Q: The target is a DUF4020 domain-containing protein from Bacillaceae: MIDVLTNILKNDRLDEYPLFEKFCSLKDKGLRKESFKALSSFIDEAETWDNHAQQNFACWLFALLETSDDIHHILVHPLEMDLLKPLLEAWMKTNPEDPRPYRWYGVFLNAENRVDYLNNALRLGGSNEQLSLLTLIDIHLNALWYSFHHISEDLYLGDIKEDQALLTKSRQLNNKVDCQQTRKSNNEQLNYYQDLLNDWMLFKEKQSKGFVEWCENKGRIYPWVKSYYYEK

The starting binder is a nanobody: EVQLVESGGGLVQPGRSLTLSCAASGFTRGDYAYGWYRQAPGKQRELVAAINDGNKYLADSVKGRFTISRDNAKNSIYLQMNSLRPEDTALYYCAREERPRVGFYSVWGQGTQVTVSS

Folding the sequences together gives this model.
């Protein structure tokens, strides 16, 4: 995917937003203080817009974010907190049946309750909400990764019941993924973590050599064991 | 590009407290894990504490004495070390760890020395 700043600066509609264009251009030049001044002016202008104009900007911006890498280059704190969050929250109140503000909130914004927003997007938009679905699965896979990423040192960082629930729910979500290749890849990751969880539960019951050695004695070799420390 | 800078180490007497800080450049979402590690002379590096979205881990050797916390507004991770003992003497590192797309990836700070001695 293309960097978000590059994707925005090439877009034909950017000239509809001259203060936002100024923000993006100054940021691209590395002129941090000047870029935040332009952003502050843009936010002040955008706060005077009616709901339709604000929603049109959001549709344009978030469509670009959906196809871009490194979105944090644009989703800086003032843009997120002073414009985009209030905009999407107001949209949810006035058009509660529209999945788009819930999707963008859960996918792109820094919120503690992202899962709730993504679940609402899925409820409202169904199978059309593939990005919300994939994002929710990725959040679950990251939680499972966290639980197991030190397991080769006999450190399980998770909770067995919570991780089993994540695995079960993630399989149900993955059944709804349209892309067969992505669905396959997600299932392979879920099988990997399911196998690890099952083995850890057995290892803990029986105690107590190292987990790696115990797995190998049972004929199971996990790829993660050999690549744990390849960067420092 | 992420850089981690540790601070707060020093020489302290047994039973005293220190707070280690780890400042991360760039904003981090809750999809990264952070860990505090320590390495004493002649020993292997060991994980002391880890945090991800409020899920916290503390090694058995420090449970009840150390706590880990995260301040998203300051892009900072903290290790509060209470009731320090001579065996806590080590070089303490902060690390950010990321679920691999093509392998395991971590970013390490330079470390901050903690020395506990009479």

How does it sit on the target?

A: All structures and binding effects here are computed, not measured. Numbering runs sequentially along each chain rather than by an antibody scheme.

The nanobody covers a helical stretch of the target. Its A33, A50 and N52 gather around target Y146, while E97, R99 and P100 in CDR3 lie against target W145. E97 also hydrogen-bonds to target H149 and H150, and R99 forms a salt bridge with target D138. Framework residues Y37 and L47 meet target H150, and Y57 in CDR2 rests on target L157.

Q: What does N52I in CDR2 do?

A: Computed binding goes down, so the starting design remains the current lead. Isoleucine keeps the asparagine's contact with target Y146 and adds target N142, which binder R99 now also engages. These added contacts do not explain the decline.

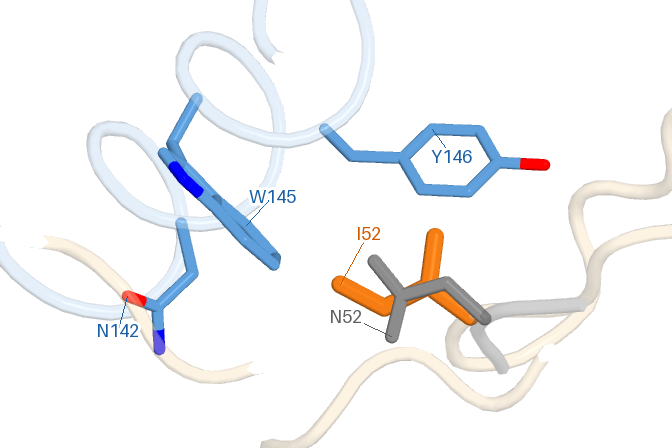
N52I beside target N142, W145 and Y146, with the old side chain gray, the new one orange and target residues blue. In every panel, a dashed line is a polar contact in that particular model; a bond that most other predictions lack is treated as absent in the text.

Q: And G30L in CDR1?

A: Predicted affinity increases, and this variant becomes the current lead. Glycine has no lasting contact, whereas leucine lies along target loop residues N110, A111 and E112 and hydrogen-bonds to N110 through its backbone. The nanobody shifts, and its R29 loses a hydrogen bond to the backbone of target F108. Covering the loop with a sizeable side chain plausibly outweighs that loss.

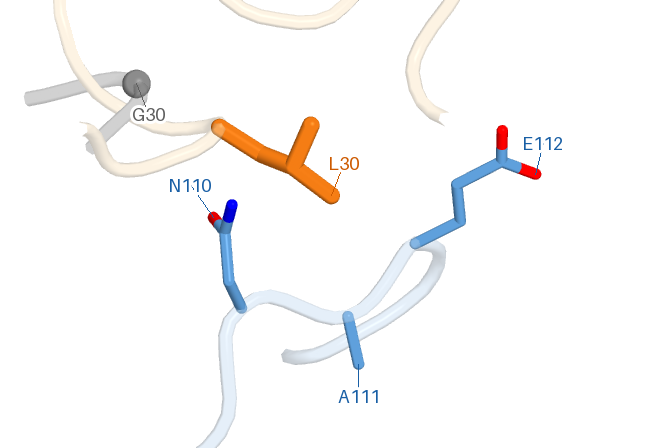
G30L with target N110, A111 and E112.

Q: What about D31G next door?

A: It is expected to hurt and is not kept. In the current lead, the backbone of D31 hydrogen-bonds to target N142, which glycine only grazes. Glycine's flexibility may make that backbone harder to hold in place.

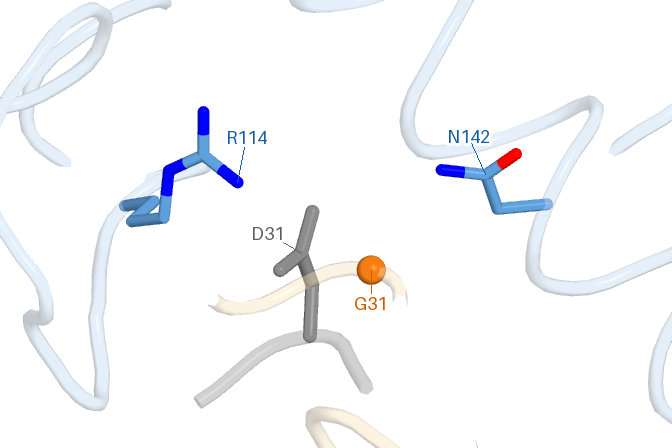
D31G with target R114 and N142.

Q: How do I51W, R99M, V102T and Y105Q fare together?

A: The modelled interaction gets much weaker, so the current lead stays. Methionine retains R99's contacts with target L141, N142 and W145 but has no charge to pair with D138. Q105 gives up the tyrosine's contact with target Y228, while binder positions 51 and 102 touch little or nothing either way. The pose shifts, and backbone hydrogen bonds to target N142 and Y146 disappear. The missing salt bridge is a reasonable suspect, though it is not isolated.

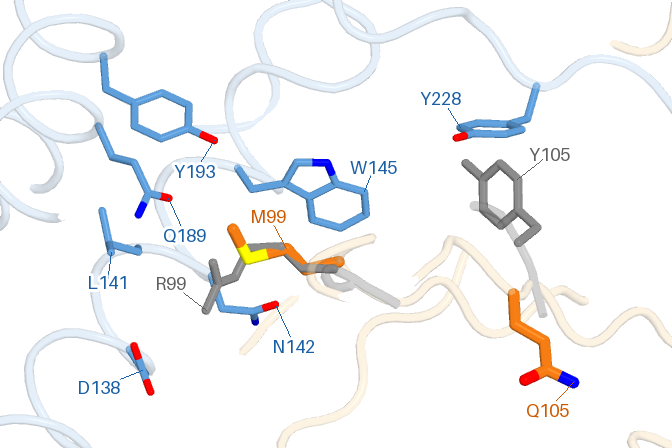
R99M and Y105Q with target residues including D138, L141, W145 and Y228.

Q: What happens with F27K, Y57I, R99Y and V102Q?

A: The calculation strongly disfavors them, and they are dropped. The variant cannot be placed reliably, so its contacts are unknown. In the current lead, F27, Y57 and R99 engage target H72, L157 and D138 respectively, and V102 has no stable partner. Disturbing several supports at once may be the cause.

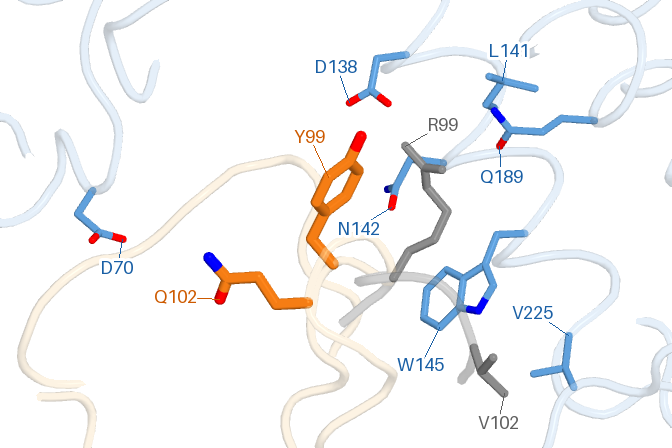
R99Y and V102Q laid onto the earlier design's pose, with target residues including D138, N142 and W145.

Q: And Y105F in CDR3?

A: Predicted affinity decreases, so the tyrosine stays. Y105 rests against target Y228, whereas phenylalanine finds no lasting contact. The hydroxyl may help position the ring in this design, although it has no predicted hydrogen bond to the target.

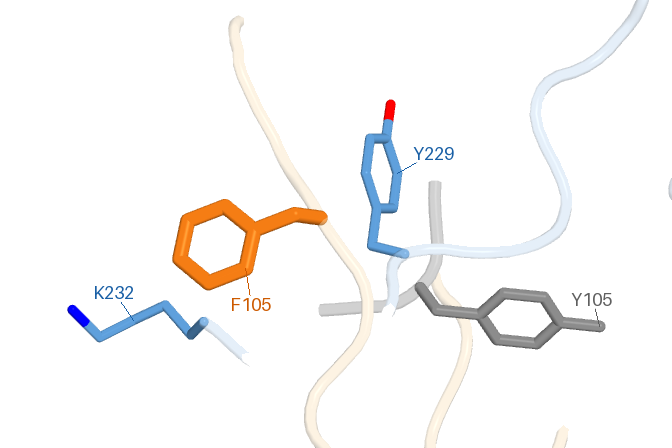
Y105F near target Y229 and K232, with the old binder laid onto the new pose.

Q: What comes of R29Y, L30I, E98H and G103S?

A: Computed binding goes down sharply, and none is kept. R29Y removes a positive charge near target R114, which in principle relieves repulsion. However, the pose shifts, and I30 no longer packs against target N110 and A111, keeping only E112 and the backbone bond to N110. H98 skims target W145 as the glutamate does, and S103 loses the glycine's faint contacts. Isoleucine's earlier branching may fit the loop less well, but the other substitutions could also contribute.

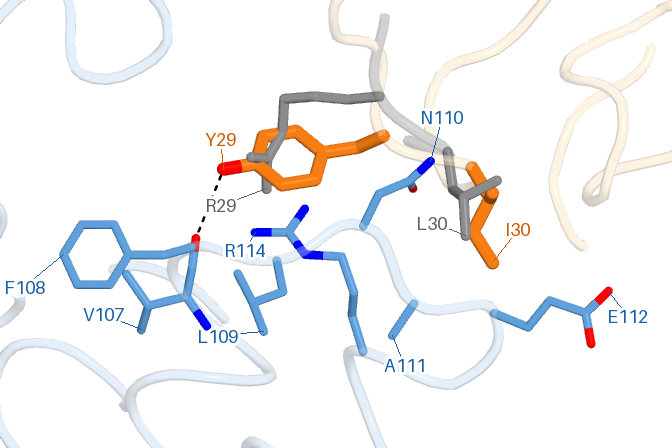
L30I and R29Y with target residues including N110, A111, E112 and R114.

Q: How about D53E with F104Y?

A: Predicted affinity is about the same, and the current lead stands. The longer E53 just reaches target E112, and Y104 sits more fully on target Y228 than phenylalanine does. Those gains may be offset as binder D31 loses its bond to target N142 and binder A33 leaves target W145.

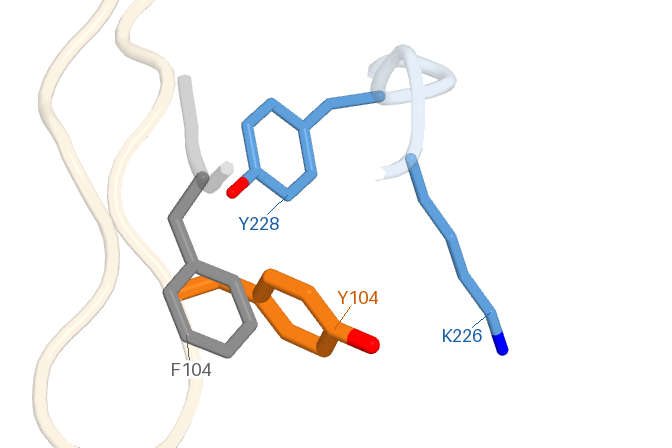
F104Y with target K226 and Y228.

Q: What does E97V in CDR3 do?

A: It is expected to hurt badly, so glutamate stays. E97 lies against target W145 and hydrogen-bonds to H149; with valine, no dependable pose emerges. A short, nonpolar side chain cannot make that bond, which suggests that the glutamate's reach and polar tip anchor the interface.

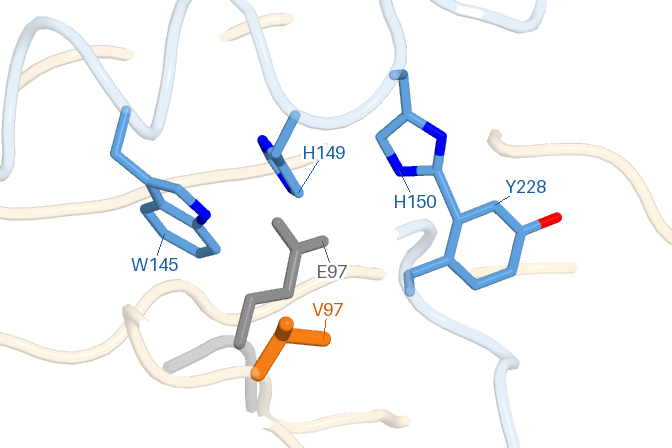
E97V with target W145, H149, H150 and Y228.

Q: And F104Q?

A: Computed binding hardly moves, and the substitution is not adopted. F104 only brushes target K226 and Y228, and glutamine has no stable contact, so there seems to be little to lose here.

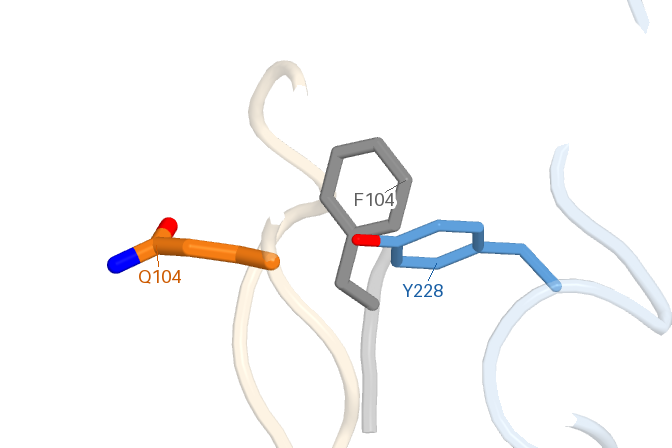
F104Q near target Y228, with the old binder laid onto the new pose.

Q: What about G54R with F104Y?

A: The modelled interaction gets stronger, and both enter the current lead. Where glycine has no regular partner, R54 reaches from CDR2 to target A143 and L166 and forms a salt bridge with E162. The pose shifts, leaving Y104 without a lasting contact. Arginine meeting an acidic residue is the likelier explanation, though G54R is not assessed alone.

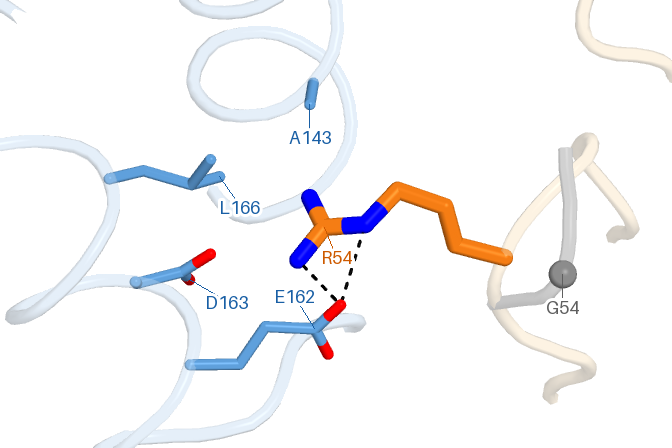
G54R with target A143, E162, D163 and L166.

Q: How do N52L, D53E, Y105D and S106T fare?

A: They are favored by the calculation, and this variant becomes the current lead. L52 keeps the asparagine's contact with target Y146, and binder N55 gains a backbone hydrogen bond to that tyrosine. Binder positions 53 and 105 have no stable contact before or after, and T106 loses the serine's contact with target Y229. Binder R54 also lets go of target E162 and L166. Leucine may suit the aromatic ring better, but the contacts do not clearly account for the gain.

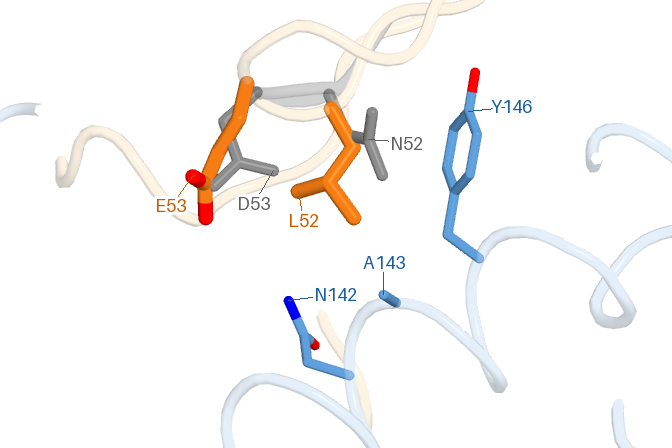
N52L and D53E with target N142, A143 and Y146.

Q: What happens with A50W and E97S?

A: Predicted affinity decreases steeply, and neither is kept. Serine still touches target W145 but loses the glutamate's hydrogen bond to H149. W50 keeps the alanine's contacts with target Y146 and makes its own bond to H149, while binder L47 leaves target L155. The new bond may be a poor replacement for glutamate's, or the bulky ring may carry its own cost.

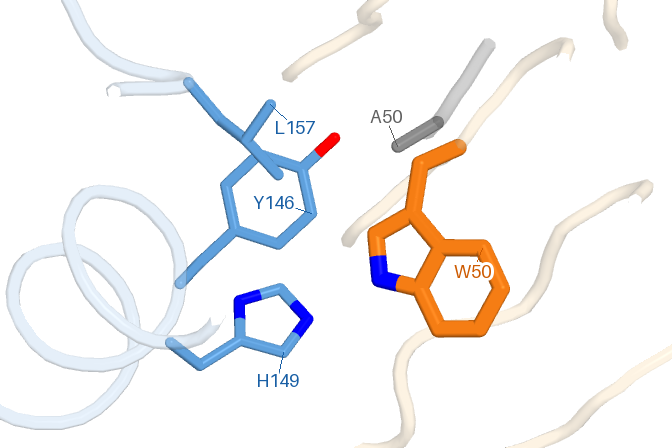
A50W with target Y146, H149 and L157.

Q: And T28L in CDR1?

A: The modelled interaction is essentially unchanged, so threonine stays. A glancing contact with target N110 becomes a backbone hydrogen bond. Target R114 loses both its repulsive neighbor, binder R29, and its salt bridge with binder D31, so the changes may cancel.

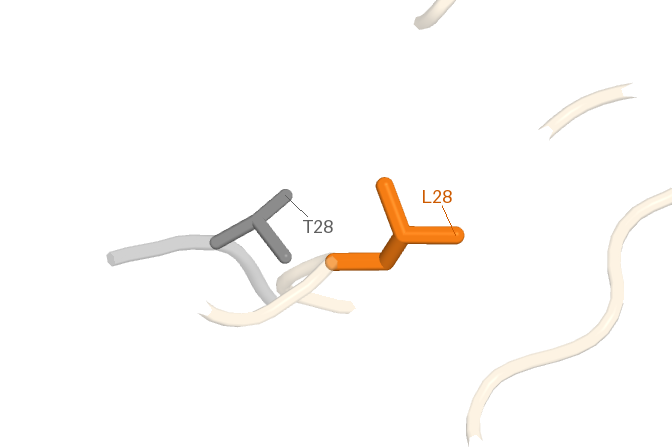
T28L, with no target residue close enough to be drawn.

Q: What comes of I51W, K56I, Y57D and E97I?

A: Computed binding goes down a long way, and the current lead is retained. No trustworthy pose is available for comparison. Beforehand, I51 and K56 only skim target Y146, Y57 covers target L157, and E97 bonds to target H149. The result echoes E97V, though placing an aspartate by a leucine may also cost something.

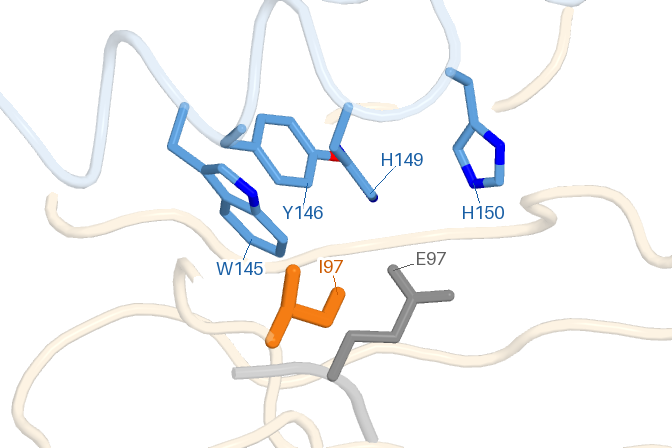
E97I with target W145, Y146, H149 and H150.

Q: How about Y57M with Y104W?

A: The pair is disfavored by the calculation and dropped. M57 still meets target L157, and W104 still meets target Y228, but binder N55 and N72 lose their hydrogen bonds to target Y146 and E112 respectively. The new shapes may subtly disturb the fit, though neither can be singled out.

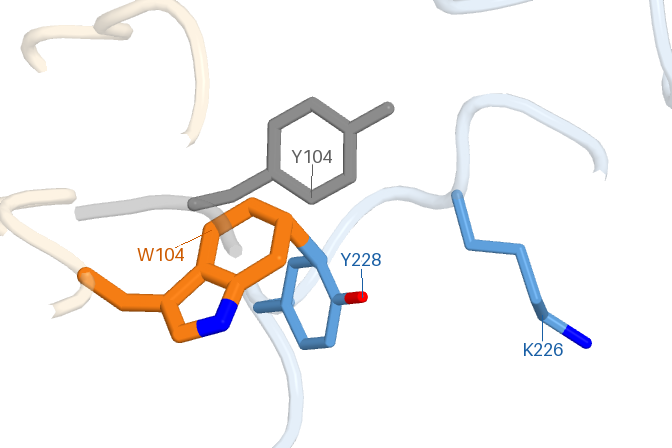
Y104W near target K226 and Y228, with the old binder laid onto the new pose.

Q: Which design comes out best overall?

A: The one carrying G30L, N52L, D53E, G54R, F104Y, Y105D and S106T. Its predicted binding is far stronger than the starting design's, and its interface is modelled with confidence.

Its sequence is: EVQLVESGGGLVQPGRSLTLSCAASGFTRLDYAYGWYRQAPGKQRELVAAILERNKYLADSVKGRFTISRDNAKNSIYLQMNSLRPEDTALYYCAREERPRVGYDTVWGQGTQVTVSS

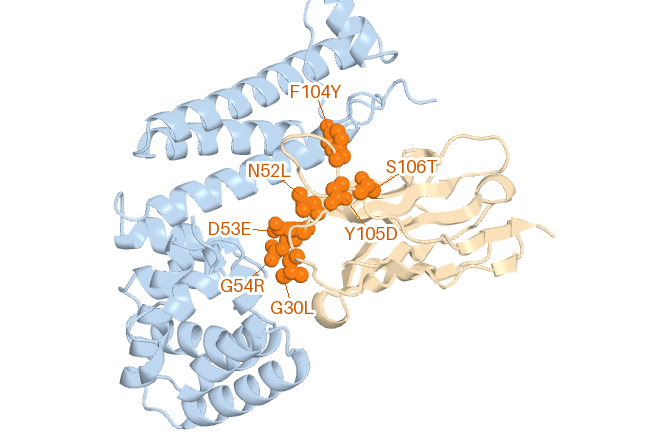
The whole final complex, with the target pale blue, the binder pale orange and side chains that differ from the start as orange spheres.

Q: What does this target want from a binder?

A: The predictions favor a binder that covers target W145 and Y146 and supplies polar partners around them. Glutamate at binder position 97, bonding to target H149, is the clearest requirement, since every variant replacing it fares far worse. Arginine at 99, paired with target D138, and tyrosine at 57, against target L157, also look worth keeping, though that evidence comes from combined substitutions. Small binder residues A33 and A50 fit against the aromatic rings, while framework Y37 and L47 cover target H150.

Leucine at binder position 30, along the target's N110 to E112 loop, is the one gain traced to a single substitution. Arginine at 54 and leucine at 52 are favored within combinations, but isoleucine at 52 is disfavored, so hydrophobicity alone is not enough there. Position 104 is fairly tolerant.

The predictions argue against glycine at 31, against removing the charge at 97 or 99, and against assuming that more contacts mean a better design.